# Substitutions in a minibinder against an M23 peptidase

The target was an M23 peptidase from Microbacteriaceae, possibly a single domain of the protein, and the binder was a 66-residue minibinder. Every structure and binding outcome below was computed, not measured.

Target sequence: MMSASLRSFAVLAALLLAAPEPLADLGWVWPVEHVQVVRPYEAPAHAYGPGHRGLDLSSGEVVRSPADGHVAFAGEVAGRPVVTIDHGGGLVTTLEPVASDLAVGDAVARGAPVGRLTAGGHTAPRTLHFGVRLDGEYVNPLRLLGGVPRAVLLPCC

Starting binder sequence: QKFDPENPDQVEFILQSDDKEEYLKNYVKSPEGRKLFLAFIKMASKFAPEEVIKKLLKFYKKNIAQ

Here is the predicted structure of the unmutated complex.
Amino acid sequence: MMSASLRSFAVLAALLLAAPEPLADLGWVWPVEHVQVVRPYEAPAHAYGPGHRGLDLSSGEVVRSPADGHVAFAGEVAGRPVVTIDHGGGLVTTLEPVASDLAVGDAVARGAPVGRLTAGGHTAPRTLHFGVRLDGEYVNPLRLLGGVPRAVLLPCC
Amino acid sequence: QKFDPENPDQVEFILQSDDKEEYLKNYVKSPEGRKLFLAFIKMASKFAPEEVIKKLLKFYKKNIAQ
Repeated sequence: MMSASLRSFAVLAALLLAAPEPLADLGWVWPVEHVQVVRPYEAPAHAYGPGHRGLDLSSGEVVRSPADGHVAFAGEVAGRPVVTIDHGGGLVTTLEPVASDLAVGDAVARGAPVGRLTAGGHTAPRTLHFGVRLDGEYVNPLRLLGGVPRAVLLPCC
Repeated sequence: QKFDPENPDQVEFILQSDDKEEYLKNYVKSPEGRKLFLAFIKMASKFAPEEVIKKLLKFYKKNIAQ
């Protein structure tokens, strides 16, 4: 309760003002050259239930890391090539279907190539699935990227 | 690097996947894949709810019968 005392109010206000930097201010970049969202994030109703745990993006061949980090996984999962990158702070990116020559533990810089978009997985041709986990739970990647340029929110043309 | 169904983090990755049945369809197409599927289920049963396991086994049975 904010009115317990003036000292209690000041502590609560200071804690709110010292809240972690918003995710959108971390300087993340899109993993594709020309951003076009083909399928948006759709939070699942319950654990392990259906949803869409990332964005499907129209993509060229080169896929890039959205932020500095280290490769957490690069390999095949059920015949689908997957790259994950640990960015620290509990943030992990999943990129698929992406074939990579990188090894677990390799450092990657924001915007640096991490692999090539391939066939495989649920996505349409030339489409990248871009997922972000925060402390083990998938979140809408738009929280990191701050939004999509207006022209690509309508996947036409 | 290959998928390891004895690695709980990789198993959890599939369990949380939006298209886990699409992953699993590929497993049931070969005897080698079926071994991986059963190993995946064994690992998942250690931490996923029983109802999730039952749905995956129902999916497996349906797809090997075709």

The site combined a largely nonpolar stretch of the target (F73, V77, A78), the loop bearing Y48, and the charged residues R53, R80 and E96. All substitutions were in the binder, each variant being built on the running best.

## Variant 1: E12Q and Y23K

E12, in helix 1, hydrogen-bonded to target Y48 and lay against it. Y23, in helix 2, contacted target V77, A78 and R80 and hydrogen-bonded to R80 and E96. With the starting design as the baseline, the pair greatly raised predicted affinity and became the running best.

Q12 kept both interactions with Y48. K23 formed a salt bridge with target E96, which may have outweighed its closeness to the positive R80. Backbone hydrogen bonds also changed elsewhere, so the cause was not isolated.

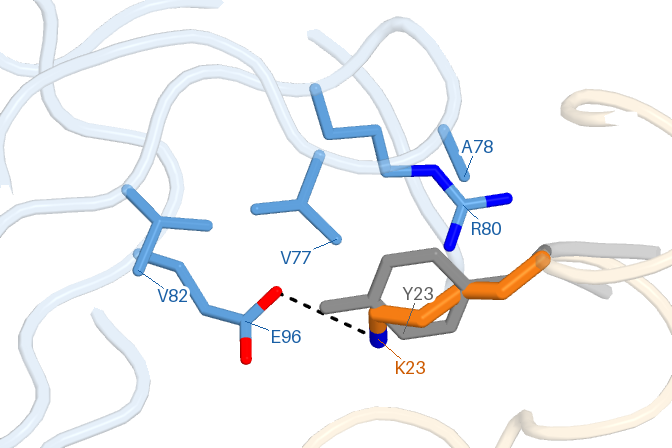
Y23K near target V77, A78, R80 and E96, with the old side chain gray, the new one orange and target residues blue. Here and below, any dashes link polar atoms that lie close in one sampled model; the text counts only contacts that most of the models share.

## Variant 2: D19E and F47L

Loop residue D19 formed a salt bridge with target R80 and touched H122, while binder F47 grazed target Y48. The computed binding call was a large loss. No reliable pose emerged. Glutamate keeps the charge, but its extra length may have suited R80 poorly.

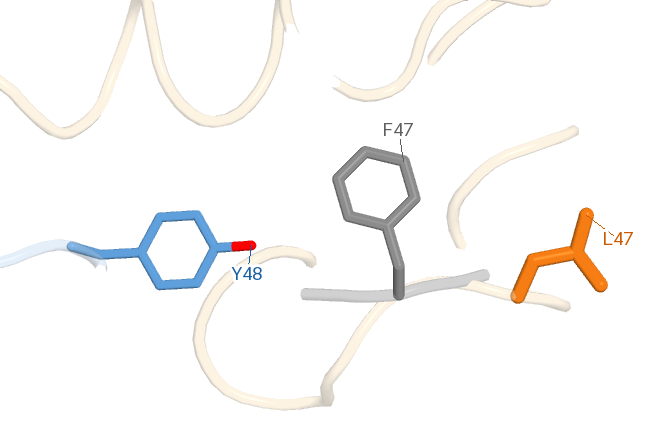
F47L beside target Y48, with the variant laid onto the earlier pose.

## Variant 3: Q16M and D19N

Loop residue Q16 lay against target Y48 and hydrogen-bonded to the A47 backbone and, through its own backbone, to R53. D19 paired with target R80. Relative to the running best, the pair seemed in the model to strongly disfavor complex formation.

The binder adopted a different pose, with M16 on target F73, A74 and V104 and N19 lacking a steady partner. Losing the charge at 19 may have released an anchor.

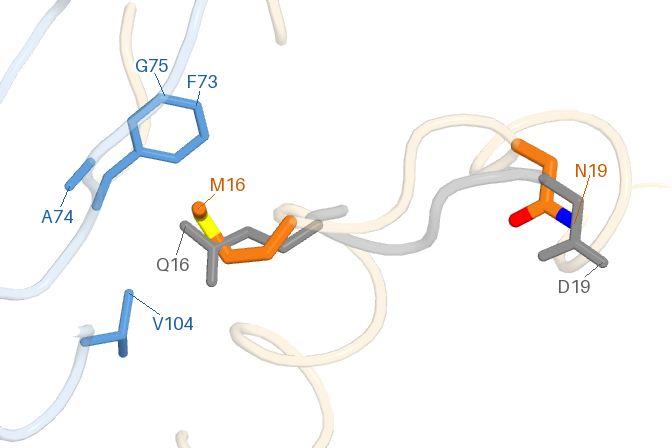
Q16M and D19N with target F73, A74, G75 and V104, the old binder laid onto the new pose.

## Variant 4: K23N and P49L

K23 bridged to target E96, and loop residue P49 rested on target Y48. Predicted affinity fell far below the running best, and the binder could not be placed confidently. Asparagine cannot form the salt bridge, and replacing proline may have loosened the loop.

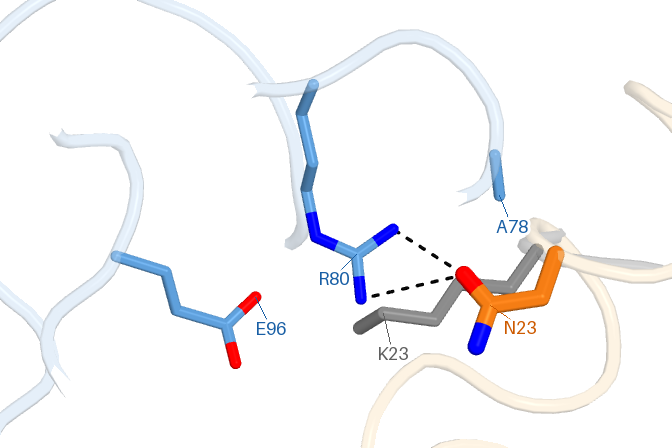
K23N near target A78, R80 and E96.

## Variant 5: L15F and F47L

L15, in helix 1, sat against target Y48, which F47 only brushed. The predicted call was a large loss, with no dependable pose. A bulkier ring at 15 may have crowded Y48, although F47L was also shared with variant 2 and could explain both results.

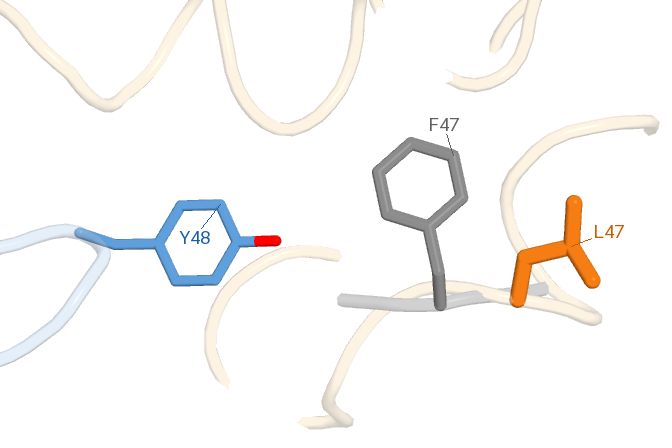
F47L and target Y48, with the variant superposed on the earlier pose.

## Variant 6: Q1N and F13E

Q1 touched target F73 and A74, making a backbone-to-backbone hydrogen bond with A74. F13, in helix 1, covered target V77, V82 and T94. The pair was predicted to strongly disfavor complex formation and gave no trustworthy pose. Placing a carboxylate on that largely nonpolar patch was probably costly.

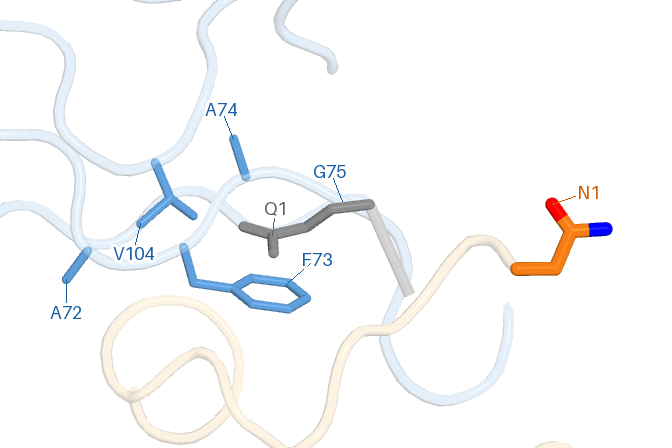
Q1N near target F73, A74 and V104, with the variant laid onto the earlier pose.

## Variant 7: N26F and F47W

N26, in helix 2, contacted target A78, and F47 lay at the fringe of target Y48. Against the running best, modelled affinity dropped sharply, and the pose was unresolved. Both side chains grew, so crowding was possible, but the contacts offered no clear explanation.

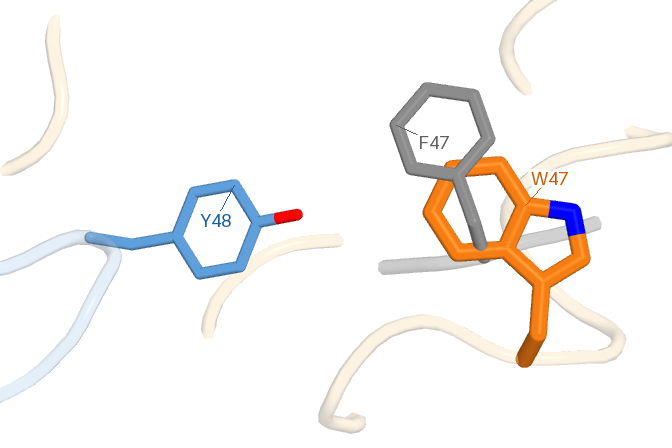
F47W beside target Y48, with the variant laid onto the earlier pose.

## Variant 8: Q10H and K20R

Q10, in helix 1, rested on target F73, and K20, in helix 2, scarcely reached target Y48. The computed binding call was a large gain, and both substitutions were carried forward.

H10 stayed on F73, while R20 hydrogen-bonded to the Y48 backbone. An imidazole may suit the aromatic neighbor, and arginine offers more hydrogen-bond donors than lysine. Either could have contributed.

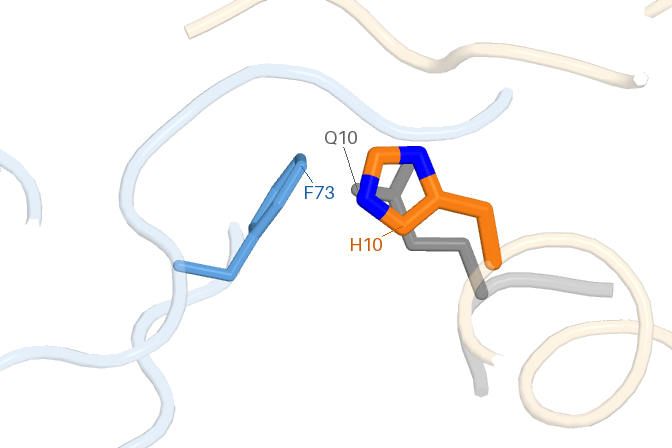
Q10H beside target F73.

## Variant 9: Q16E and R20N

Q16 engaged target A47, Y48 and R53, and R20 bonded to the Y48 backbone. Relative to the running best, the pair seemed to strongly disfavor the modelled complex.

The pose shifted, E16 only skimmed target R53 and Y138, and N20 had no stable contact. Asparagine was probably too short to replace arginine.

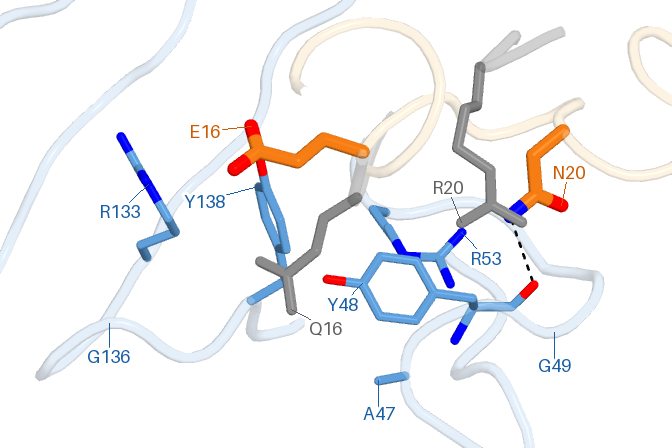
Q16E and R20N near target A47, Y48, R53 and Y138.

## Variant 10: I14V and K23M

I14, in helix 1, leaned on target V77, and K23 paired with target E96. With the running best as the baseline, these substitutions lowered predicted affinity.

V14 hardly reached V77. M23 lay against target V77 and R80 but made no salt bridge. Its nonpolar contacts apparently did not make up for the lost charge pair, the shorter side chain at 14, or both.

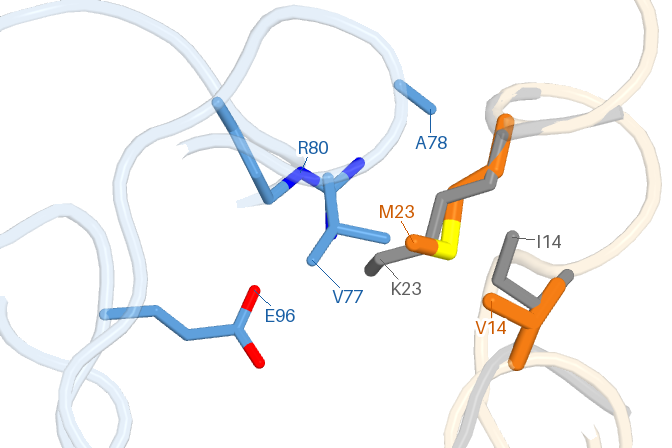
K23M and I14V near target V77, A78, R80 and E96.

## Variant 11: F3M and R20Q

Loop residue F3 contacted target V77, and R20 hydrogen-bonded to the backbone of target Y48. The predicted call was a large loss, without a credible pose. Losing the rigid ring, the arginine's reach, or both may have been responsible.

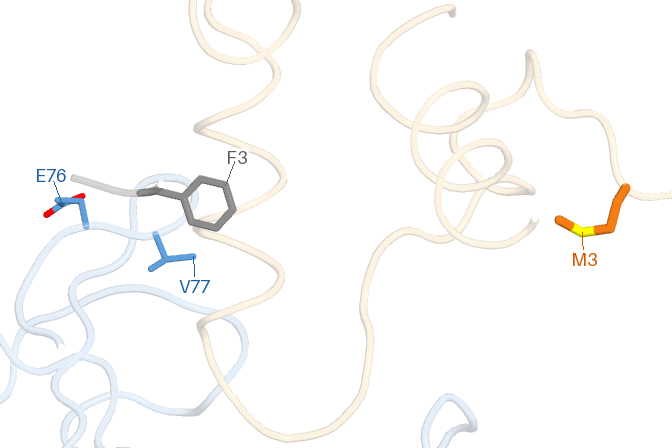
F3M near target E76 and V77, with the variant laid onto the earlier pose.

## Variant 12: Q1R and S17D

Q1 now touched target F73 and V104 and bonded to the A74 backbone. Loop residue S17 grazed target R53. The pair was computed to strongly disfavor complex formation.

R1 touched A74 but hydrogen-bonded to the target S100 backbone instead, and binder Q16 lost its bond to A47. D17 sat close to target E96, where repulsion was likely.

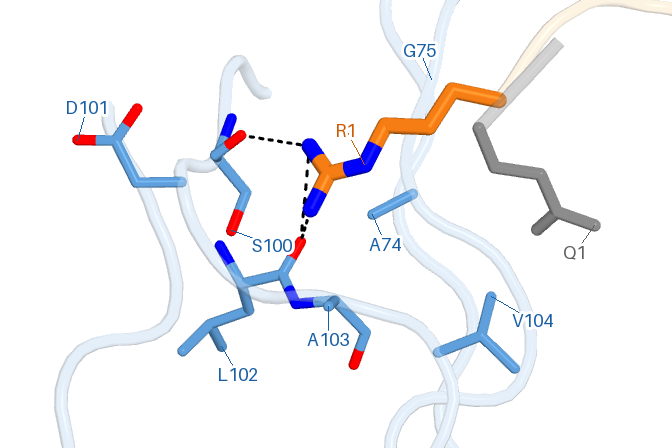
Q1R near target A74, S100 and V104.

## Variant 13: H10F and Q16F

H10 lay on target F73, and Q16 engaged target A47, Y48 and R53. Expected affinity fell well below the running best, and no pose was convincing. A rigid ring at 16 may have fitted poorly beside Y48, though H10F could also have contributed.

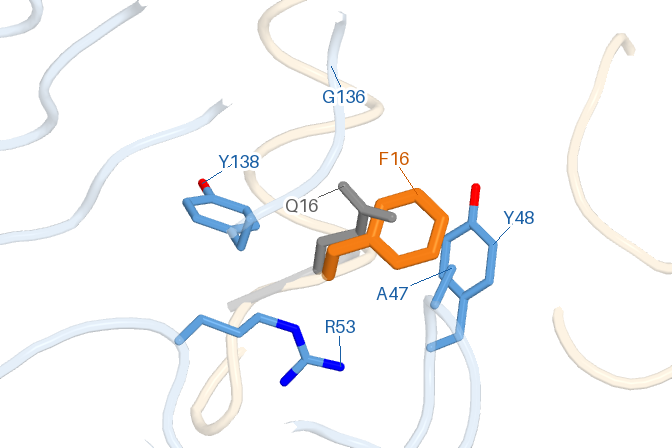
Q16F near target A47, Y48, R53 and Y138, with the variant laid onto the earlier pose.

## Variant 14: Q12E and D19N

Q12 hydrogen-bonded to target Y48, and D19 paired with target R80. The computed binding call was a large loss, with no reliable pose. Q12E reversed part of variant 1, while D19N again removed the charge facing R80. Either was a plausible cause.

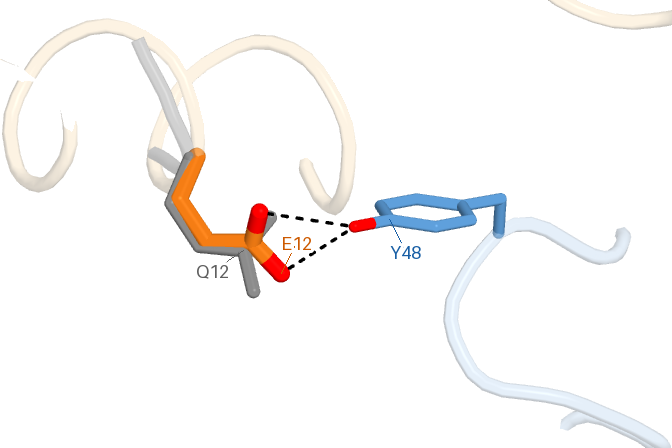
Q12E beside target Y48.

## Variant 15: Q1M and F3V

Q1 contacted target F73, A74 and V104, and F3 lay on target V77. Relative to the running best, the pair seemed to strongly disfavor the predicted complex.

The pose shifted. M1 retained only F73, V3 still touched V77, and binder Q16 lost its bond to target A47. The N-terminus may have helped position the rest of the binder.

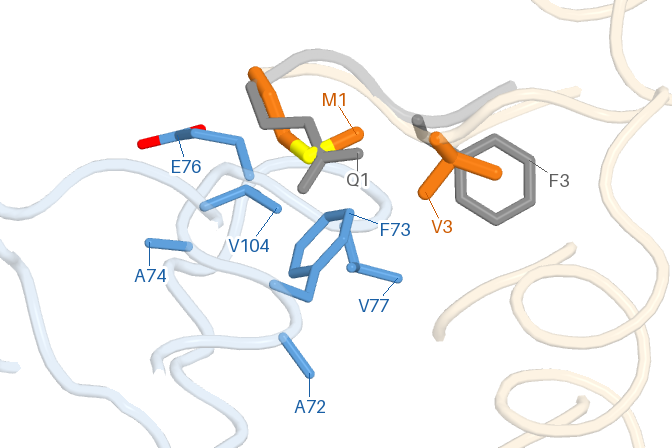
Q1M and F3V near target F73, A74, V77 and V104.

## Variant 16: S17E and R20E

S17 brushed target R53, and R20 bonded to the target Y48 backbone. Predicted affinity dropped steeply from the running best, and no firm pose was found. Glutamate cannot donate arginine's hydrogen bond, and two more acids around binder D18 and D19 may have added repulsion.

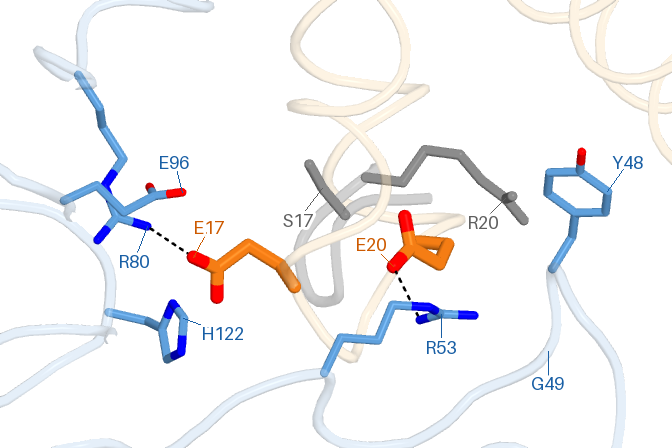
S17E and R20E near target Y48, R53, R80 and E96.

## Variant 17: F13L and Q16M

F13 covered target V77, V82 and T94, while Q16 engaged target A47, Y48 and R53. The computed binding call was a gain, and the pair was kept.

L13 contacted target F73 and V77. M16 gave up the hydrogen bonds and lay against target Y48 and Y138, whose rings plausibly suited a flexible nonpolar chain. Q16M's presence here pointed toward D19N as the trouble in variant 3, though the backgrounds differed.

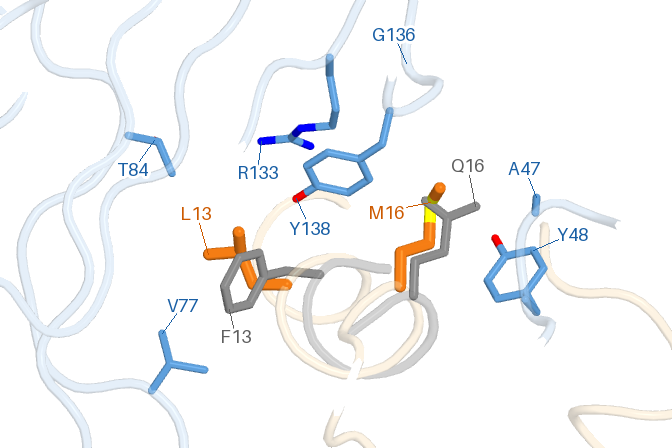
Q16M and F13L near target Y48, V77 and Y138.

## The final design

Variant 17 was the overall best, carrying Q10H, E12Q, F13L, Q16M, K20R and Y23K. It had a confidently modelled interface and was predicted to bind far better than the start.

Final binder sequence: QKFDPENPDHVQLILMSDDREEKLKNYVKSPEGRKLFLAFIKMASKFAPEEVIKKLLKFYKKNIAQ

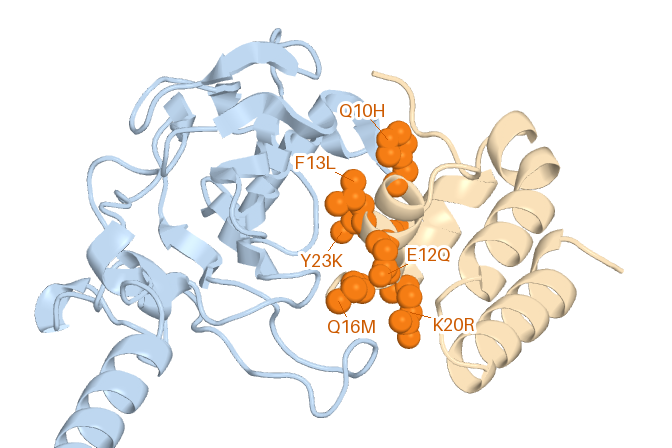
The final complex, with the target pale blue, the binder pale orange and substituted side chains as orange spheres.

## What this target wants from a binder

Because substitutions came in pairs, single-position preferences remained inferences. The predictions favored nonpolar cover of target F73 and V77 by binder F3, L13 and I14, with H10 and Q1 alongside F73. Around target Y48, they favored L15, M16 and P49 for packing, with Q12 hydrogen-bonding to the tyrosine and R20 to its backbone. They also favored matched charges: binder D18 with target R53, D19 and E22 with R80, and K23 with E96.

The predictions disfavored variants with an acid at binder position 13, 16, 17 or 20, a phenylalanine at 15 or 16, or a neutral replacement for K23. Every variant that altered Q1, F3, D19 or F47 also fared much worse, so those are best left alone, even though F47 hardly touched the target.